The binding site on the chaperone modulatory protein CbpM from Paracoccus poses a mixed chemical problem. Its helices and loops set hydrophobic side chains among acidic and basic ones, so a binder must cover greasy surface without stranding charges away from water. Here the binder is a nanobody. All structures and binding effects described come from computer prediction, not from laboratory measurement.

Target sequence: MTQPHYTLTQTLESVGGLTSEQLERYISAGVVVPVQSEQGPLFREIDLARLNLVVDLAEGYHLDEEALALVLSLVDQLHGLRGDMRAILDAVAREPVETRVRLKAAIREVRVVTR

Starting nanobody: DVQLVESGGGLVQPGGSLRLSCAASGRTISLYHMGWFRQAPGKEREFIGAIGKIRGSTLYAVSEKGRFTISRDNSKNTLYLQMNSLRPEDTAVYYCAALPRFYIGSSAYDWDYWGQGTLVTVSS

The two are predicted to dock like this:
């Protein structure tokens, strides 16, 4: 238990506009998958972020559950890619200066071409 | 780039209220999740809460829910933080921040754009 987990009550209090009925639907549909515990479902920080986005989207677009799942899948992939990139950059930051300078120059060259 | 300038800080008595503003320029705040952080002396920047860029749904740090309210006025390009029932431990420099991505992160390192901060002192 080294990561913070939030109870259902804490989650409802933190995520503005989220009702218990909505949260039950989102769990049932697999939009968020809480960690099950003896005290009930527990939500990770990323689950609160997912719920905030879902509520934000649902207020604007009336997306059905399939569309919400698609959007979250794409957003999760982007979030995961950014996390992977941060891990790579952190590892590079531990390299000797000459290696870091070479890599930074190479990355800059690729980004100019592809972006 | 978006530029952010906080205002409204000052000295307030315990139990009092204060409303902070964050004026944005260069870009419309509708492009960003907007958030508030604070930093007490000797501590790291602490997430207070954020407001979503799509329809304005809020997310608050669990410890701060109930005393603080975040709002935004896209027509004035301004973010607000209403703070009620202030305590001496709320004394800090308060920062607004902008995040163009979809998931709101609570770490300061997740946020791309920052204001310079406004000091709030809660003291009798």
């Amino acid at each position: 238990m080294t990561q913070p987990h939030y109870t259902l009550t804490q989650t409802l209090e933190s995520v503005g506009g989220l009702t218990s009925e909505q949260l039950e639907r989102y769990i049932s549909a697999g939009v968020v998958v809480p960690v099950q515990s003896e005290q009930g479902p527990l939500f990770r920080e990323i689950d609160l972020a997912r719920l905030n986005l879902v509520v934000d989207l649902a207020e604007g677009y009336h997306l059905d559950e399939e569309a919400l799942a698609l959007v979250l899948s794409l957003v999760d992939q982007l979030h995961g890619l950014r996390g992977d990139m941060r891990a790579i950059l952190d590892a590079v930051a531990r390299e000797p200066v000459e290696t870091r300078v070479r890599l930074k120059a190479a990355i800059r060259e690729v980004r100019v071409v592809t972006r | 780039d978006v530029q952010l300038v906080e205002s409204g800080g000052g000295l307030v008595q315990p139990g009092g209220s204060l409303r902070l503003s964050c004026a944005a320029s260069g870009r419309t705040i509708s492009l960003y999740h907007m958030g508030w952080f604070r930093q007490a002396p000797g501590k790291e920047r602490e997430f207070i809460g954020a407001i979503g860029k799509i329809r304005g749904s809020t997310l608050y740090a669990v410890s701060e829910k109930g005393r603080f309210t975040i709002s935004r006025d896209n027509s004035k390009n301004t973010l607000y933080l209403q703070m009620n029932s202030l305590r001496p431990e709320d004394t800090a420099v308060y920062y607004c921040a902008a995040l163009p991505r979809f998931y709101i992160g609570s770490s300061a390192y997740d946020w791309d754009y920052w204001g310079q901060g406004t000091l709030v002192t809660v003291s009798s």

Residues are numbered sequentially along each chain, not by an antibody scheme. Each round changes the best design so far and is compared with it.

## Round 1: L59P

Q: What does L59P do in the binder's CDR2 loop?

A: It is predicted to impair binding severely. L59 rests against target S14, V15 and N52, while the variant has no reliable pose. Proline may distort the neighbouring backbone, which hydrogen-bonds to the target on both sides.

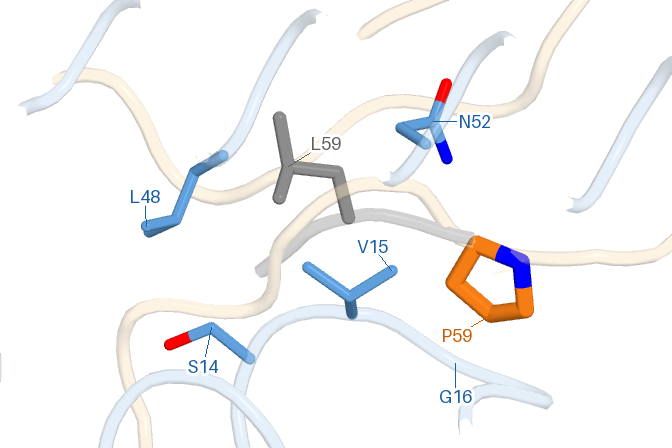
L59P laid onto the earlier pose, with the old side chain gray, the new one orange and target S14, V15, L48 and N52 blue. The close-ups each come from a single predicted structure, whose polar contacts are dashed; the description keeps to bonds found in a majority of the models.

## Round 2: L59Y

Q: How does L59Y fare at the same position?

A: Tyrosine is predicted to impair binding, and the complex is again uncertain. It lacks proline's backbone restriction, so its bulk may be the trouble. L59 stays.

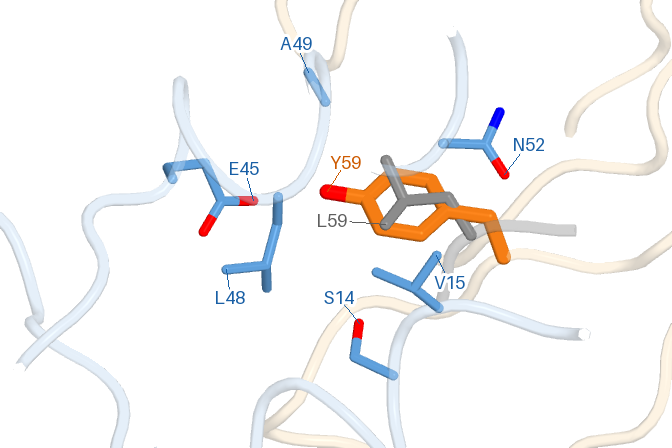
L59Y beside target S14, V15, L48 and N52.

## Round 3: S57N+I104L

Q: What follows from S57N+I104L, spanning CDR2 and CDR3?

A: The pair is predicted to impair binding and is dropped. S57 hydrogen-bonds to target N52 and D56, whereas I104 only grazes target A49 and N52. The variant cannot be placed reliably, and neither change can be blamed alone.

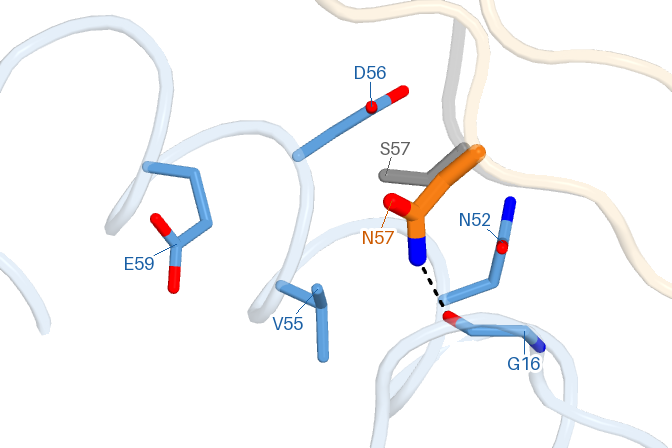
S57N near target N52, V55 and D56.

## Round 4: R55K

Q: Does R55K, exchanging one positive side chain for another, matter?

A: Predicted binding is about the same, so R55 stays. Both residues touch target E59 and bond to target D56 through their backbone. Elsewhere, gains in CDR2 may offset contacts lost by binder Y103.

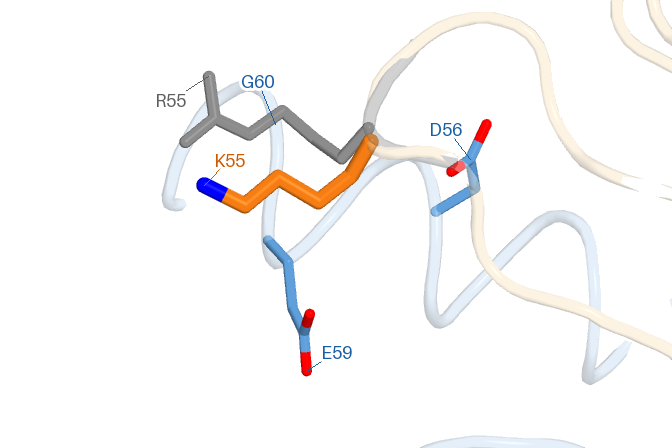
R55K with target D56, E59 and G60.

## Round 5: F102W

Q: What happens when F102W enlarges a CDR3 ring?

A: The change is predicted to impair binding and is discarded. F102 lies against the hydrophobic target residues L53 and V75. Tryptophan yields no dependable pose, perhaps because its double ring is too wide for this patch.

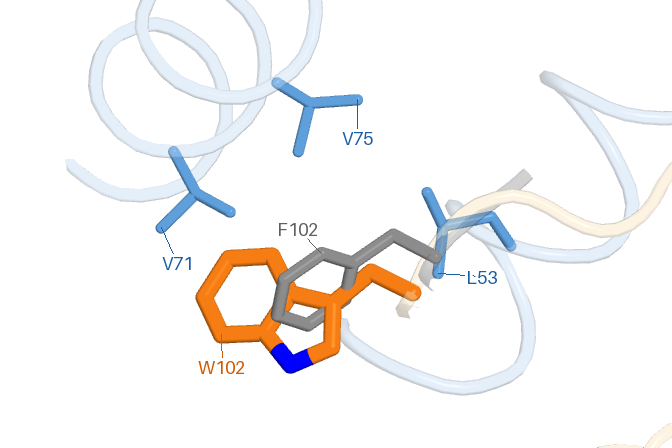
F102W among target L53, V71 and V75.

## Round 6: S57R

Q: How does the target receive S57R?

A: Arginine here is predicted to impair binding, so S57 remains. A positive charge might seem suited to target D56, but serine already hydrogen-bonds to it at close range. The variant's placement is unclear, and a long side chain may be unable to copy that geometry.

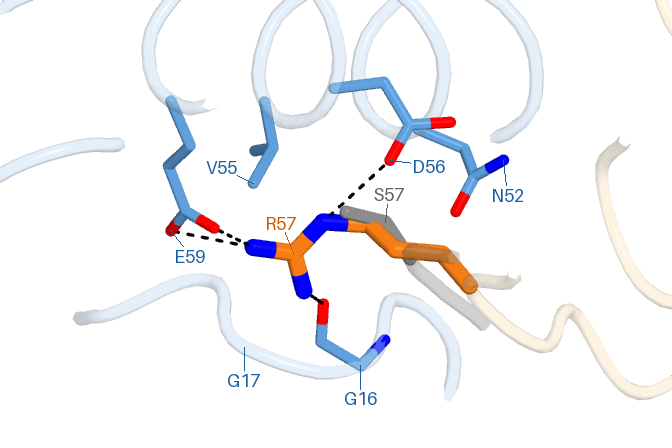
S57R near target N52, D56 and E59.

## Round 7: G56A

Q: What does the added methyl group of G56A do?

A: It is predicted to impair binding and is not kept. The backbone of binder G56 bonds to target D56, and alanine leaves the pose unresolved. The loop probably needs glycine's small size or unusual backbone angles.

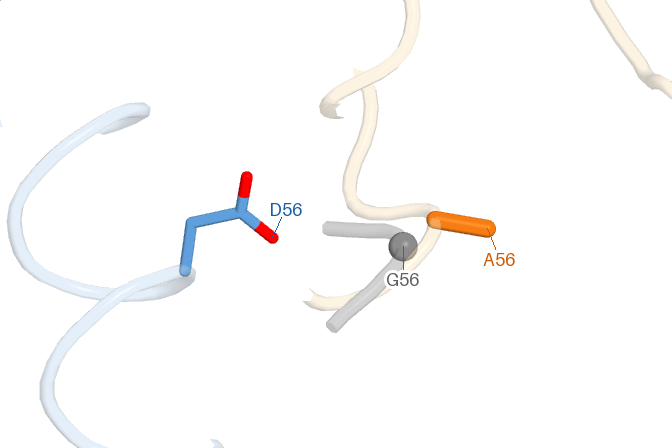
G56A next to target D56.

## Round 8: I54R+R101G

Q: What comes of I54R+R101G?

A: Together they are predicted to impair binding, and neither carries forward. I54 touches target D56 and L57, and binder R101 meets target R82. A charge beside that leucine may be costly, but with two changes and no trustworthy pose, this is only an inference.

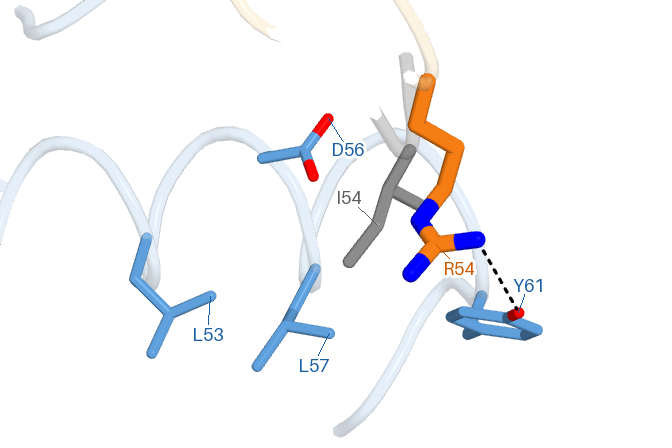
I54R among target L53, D56, L57 and Y61.

## Round 9: S106F

Q: How does S106F, trading a hydroxyl for a ring in CDR3, turn out?

A: It is predicted to improve binding greatly and becomes the best design so far. Serine's hydrogen bonds to target E45 give way to packing against target E45 and L48. Burying hydrophobic surface plausibly outweighs bonds that water can replace. Binder K53 and I54 also gain contacts, with target D56 and Y61 respectively.

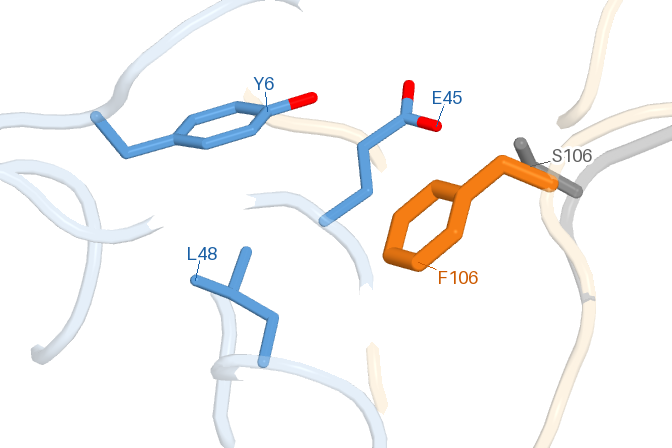
S106F with target Y6, E45 and L48.

## Round 10: R101Y

Q: What is the effect of R101Y?

A: The prediction is impaired binding, so R101 stays. Tyrosine removes a like charge beside target R82, touches target L78 and hydrogen-bonds to target H79. Those contacts look favorable and do not explain the result.

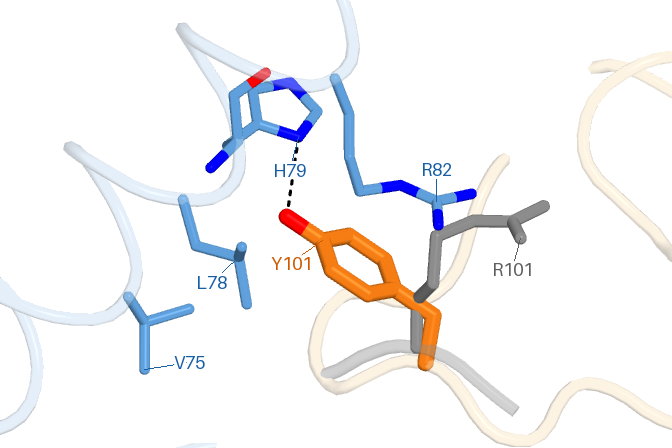
R101Y beside target L78, H79 and R82.

## Round 11: R101G

Q: And what about R101G by itself?

A: It leaves predicted binding essentially unchanged and is not adopted. Glycine hardly reaches target R82, so relief from repulsion may balance lost packing. Binder F102 shifts its contact from target L53 to L78.

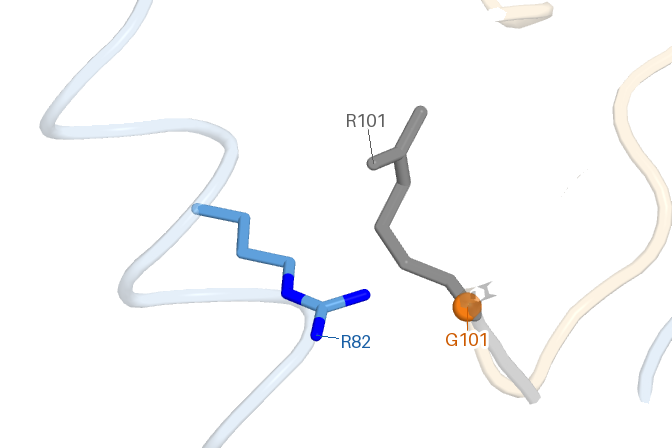
R101G near target R82.

## Round 12: R55N+R101G

Q: What does the combination R55N+R101G do?

A: It is predicted to improve binding, and both changes carry forward. N55 keeps arginine's hydrogen bonds to target D56 and the backbone of target E59, and adds packing against D56. Since R101G alone is neutral, the compact amide likely supplies the gain, though it may need G101 alongside it.

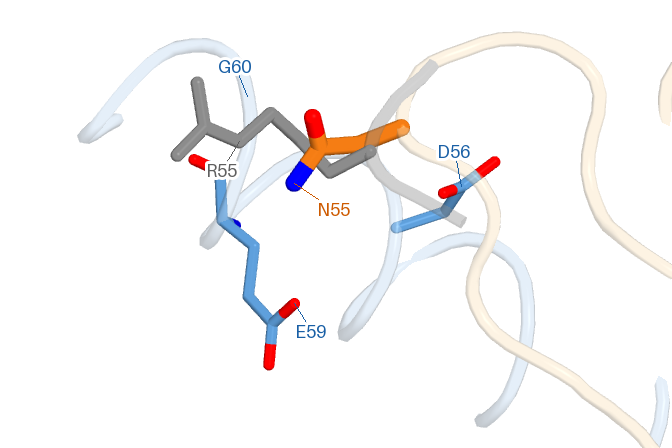
R55N with target D56, E59 and G60.

## Round 13: G52R

Q: How does CDR2 respond to G52R?

A: This change is predicted to impair binding sharply, so G52 stays. Glycine only brushes target D56, and the arginine variant finds no convincing pose. A position with little contact may still have no room for a side chain.

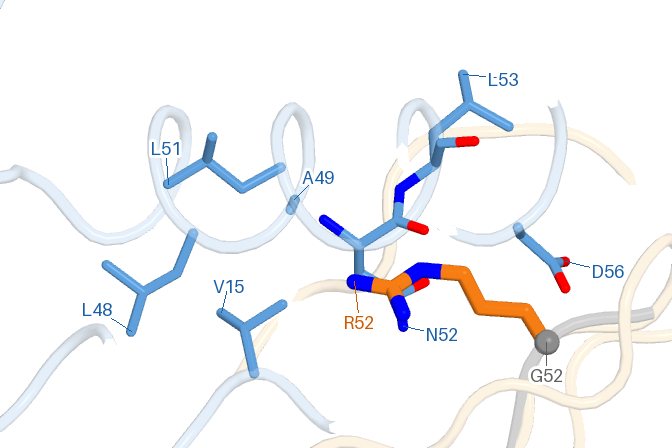
G52R laid onto the earlier pose, near target A49, N52, L53 and D56.

## Round 14: L99D

Q: What happens when L99D puts an acid in CDR3?

A: Binding is predicted to improve, and D99 joins the best design so far. Leucine has no consistent target contact, whereas aspartate forms salt bridges with target R82 and R86, matching their positive charge. Binder F102 also regains target L53.

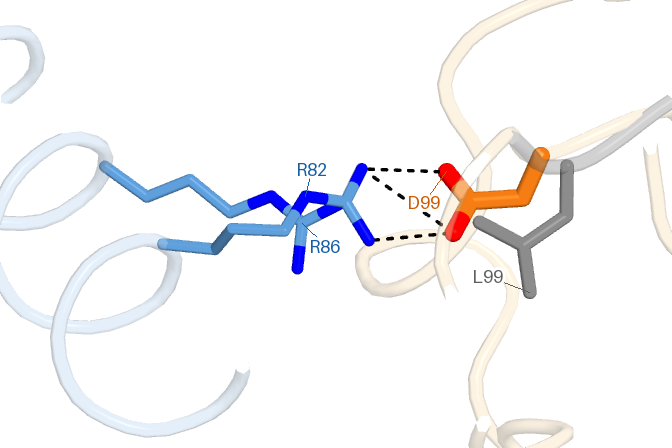
L99D with target R82 and R86.

## Round 15: D99A

Q: Where does D99A leave the design?

A: Alanine is predicted to impair binding heavily, and D99 is retained. Both salt bridges vanish, along with some contacts of binder N55, F102 and Y103. This suggests that aspartate's value lies in its charge rather than in being smaller than leucine.

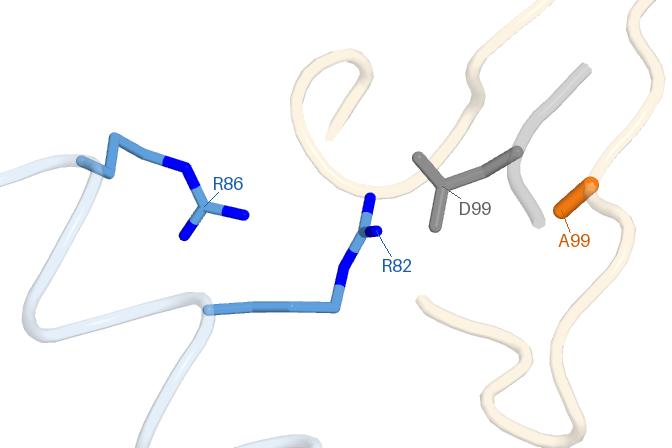
D99A near target R82 and R86.

## Round 16: I54F+F106R

Q: What results from I54F+F106R?

A: The pair is predicted to impair binding and is set aside. F54 keeps isoleucine's contacts and adds target L53, while R106 still touches target E45 but loses L48. Binder L59 loses that leucine too. Uncovering it may be the cost, although neither change is tested alone.

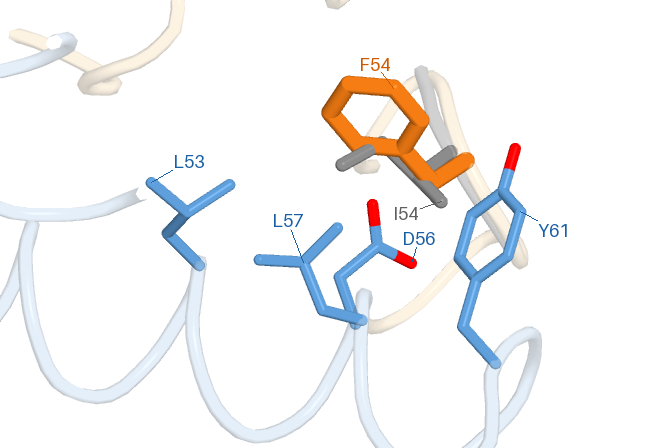
I54F among target L53, D56, L57 and Y61.

## Round 17: Y109D

Q: Does Y109D, another acid in CDR3, make a difference?

A: Predicted binding holds about level, and Y109 stays. Either residue only skims target R86, so the new charge appears too loosely placed to form a salt bridge.

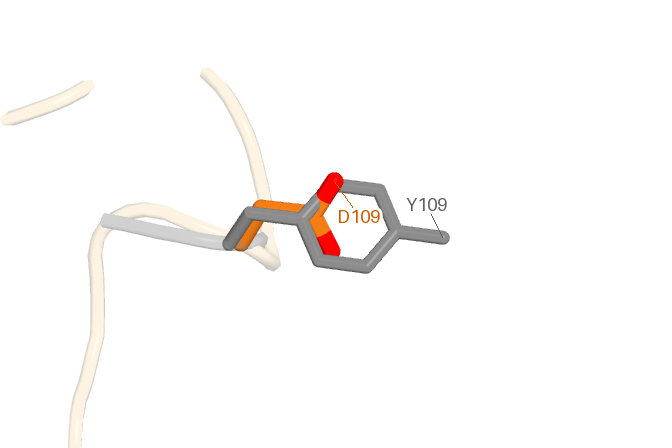
Y109D, with no target residue close enough to be drawn.

## Round 18: T58S+D110N

Q: What does T58S+D110N bring?

A: Binding is predicted to stay much the same, and the pair is not kept. Position 58 still bonds to target G16 and N52, and position 110 to target R86. These bonds use the binder's backbone, which probably explains the tolerance.

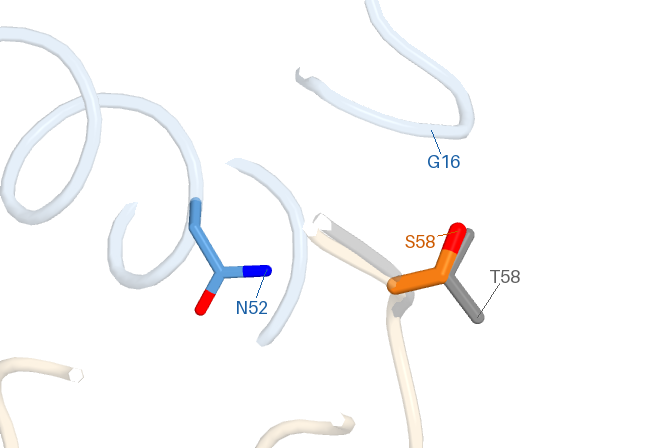
T58S beside target G16 and N52.

## The resulting design

The best design overall comes from round 14 and carries R55N+L99D+R101G+S106F. It is predicted to bind far better than the start.

Final sequence: DVQLVESGGGLVQPGGSLRLSCAASGRTISLYHMGWFRQAPGKEREFIGAIGKINGSTLYAVSEKGRFTISRDNSKNTLYLQMNSLRPEDTAVYYCAADPGFYIGFSAYDWDYWGQGTLVTVSS

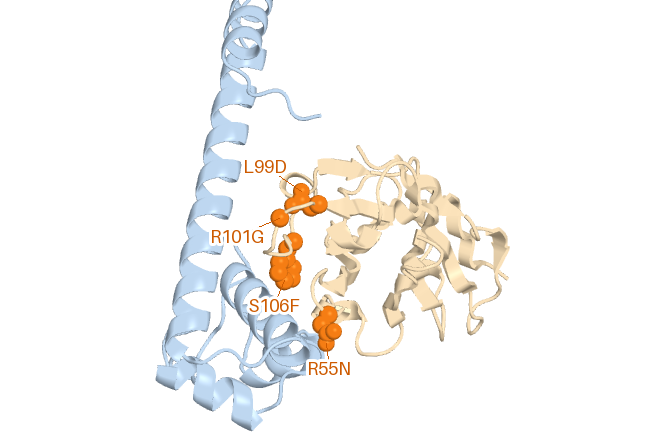
The whole final complex, with the target pale blue, the binder pale orange and side chains that differ from the start as orange spheres.

## What this target wants

The predictions favor a close-fitting CDR2 whose backbone bonds to target G16, N52 and D56. That means glycine at binder positions 52 and 56, serine at 57 and asparagine at 55, with aliphatic I54 and L59 covering nearby hydrophobic surface.

In CDR3, they favor F102 against target L53, V75 and L78, a hydrophobic ring at 106 over target L48, and an acid at 99 facing target R82 and R86. Binder Y103, never varied, packs broadly and hydrogen-bonds to target R50 and D76, while position 101 needs no side chain.

The predictions argue against enlarging binder positions 52, 56 or 57, placing proline or tyrosine at 59, tyrosine at 101 or tryptophan at 102, and removing the charge at 99.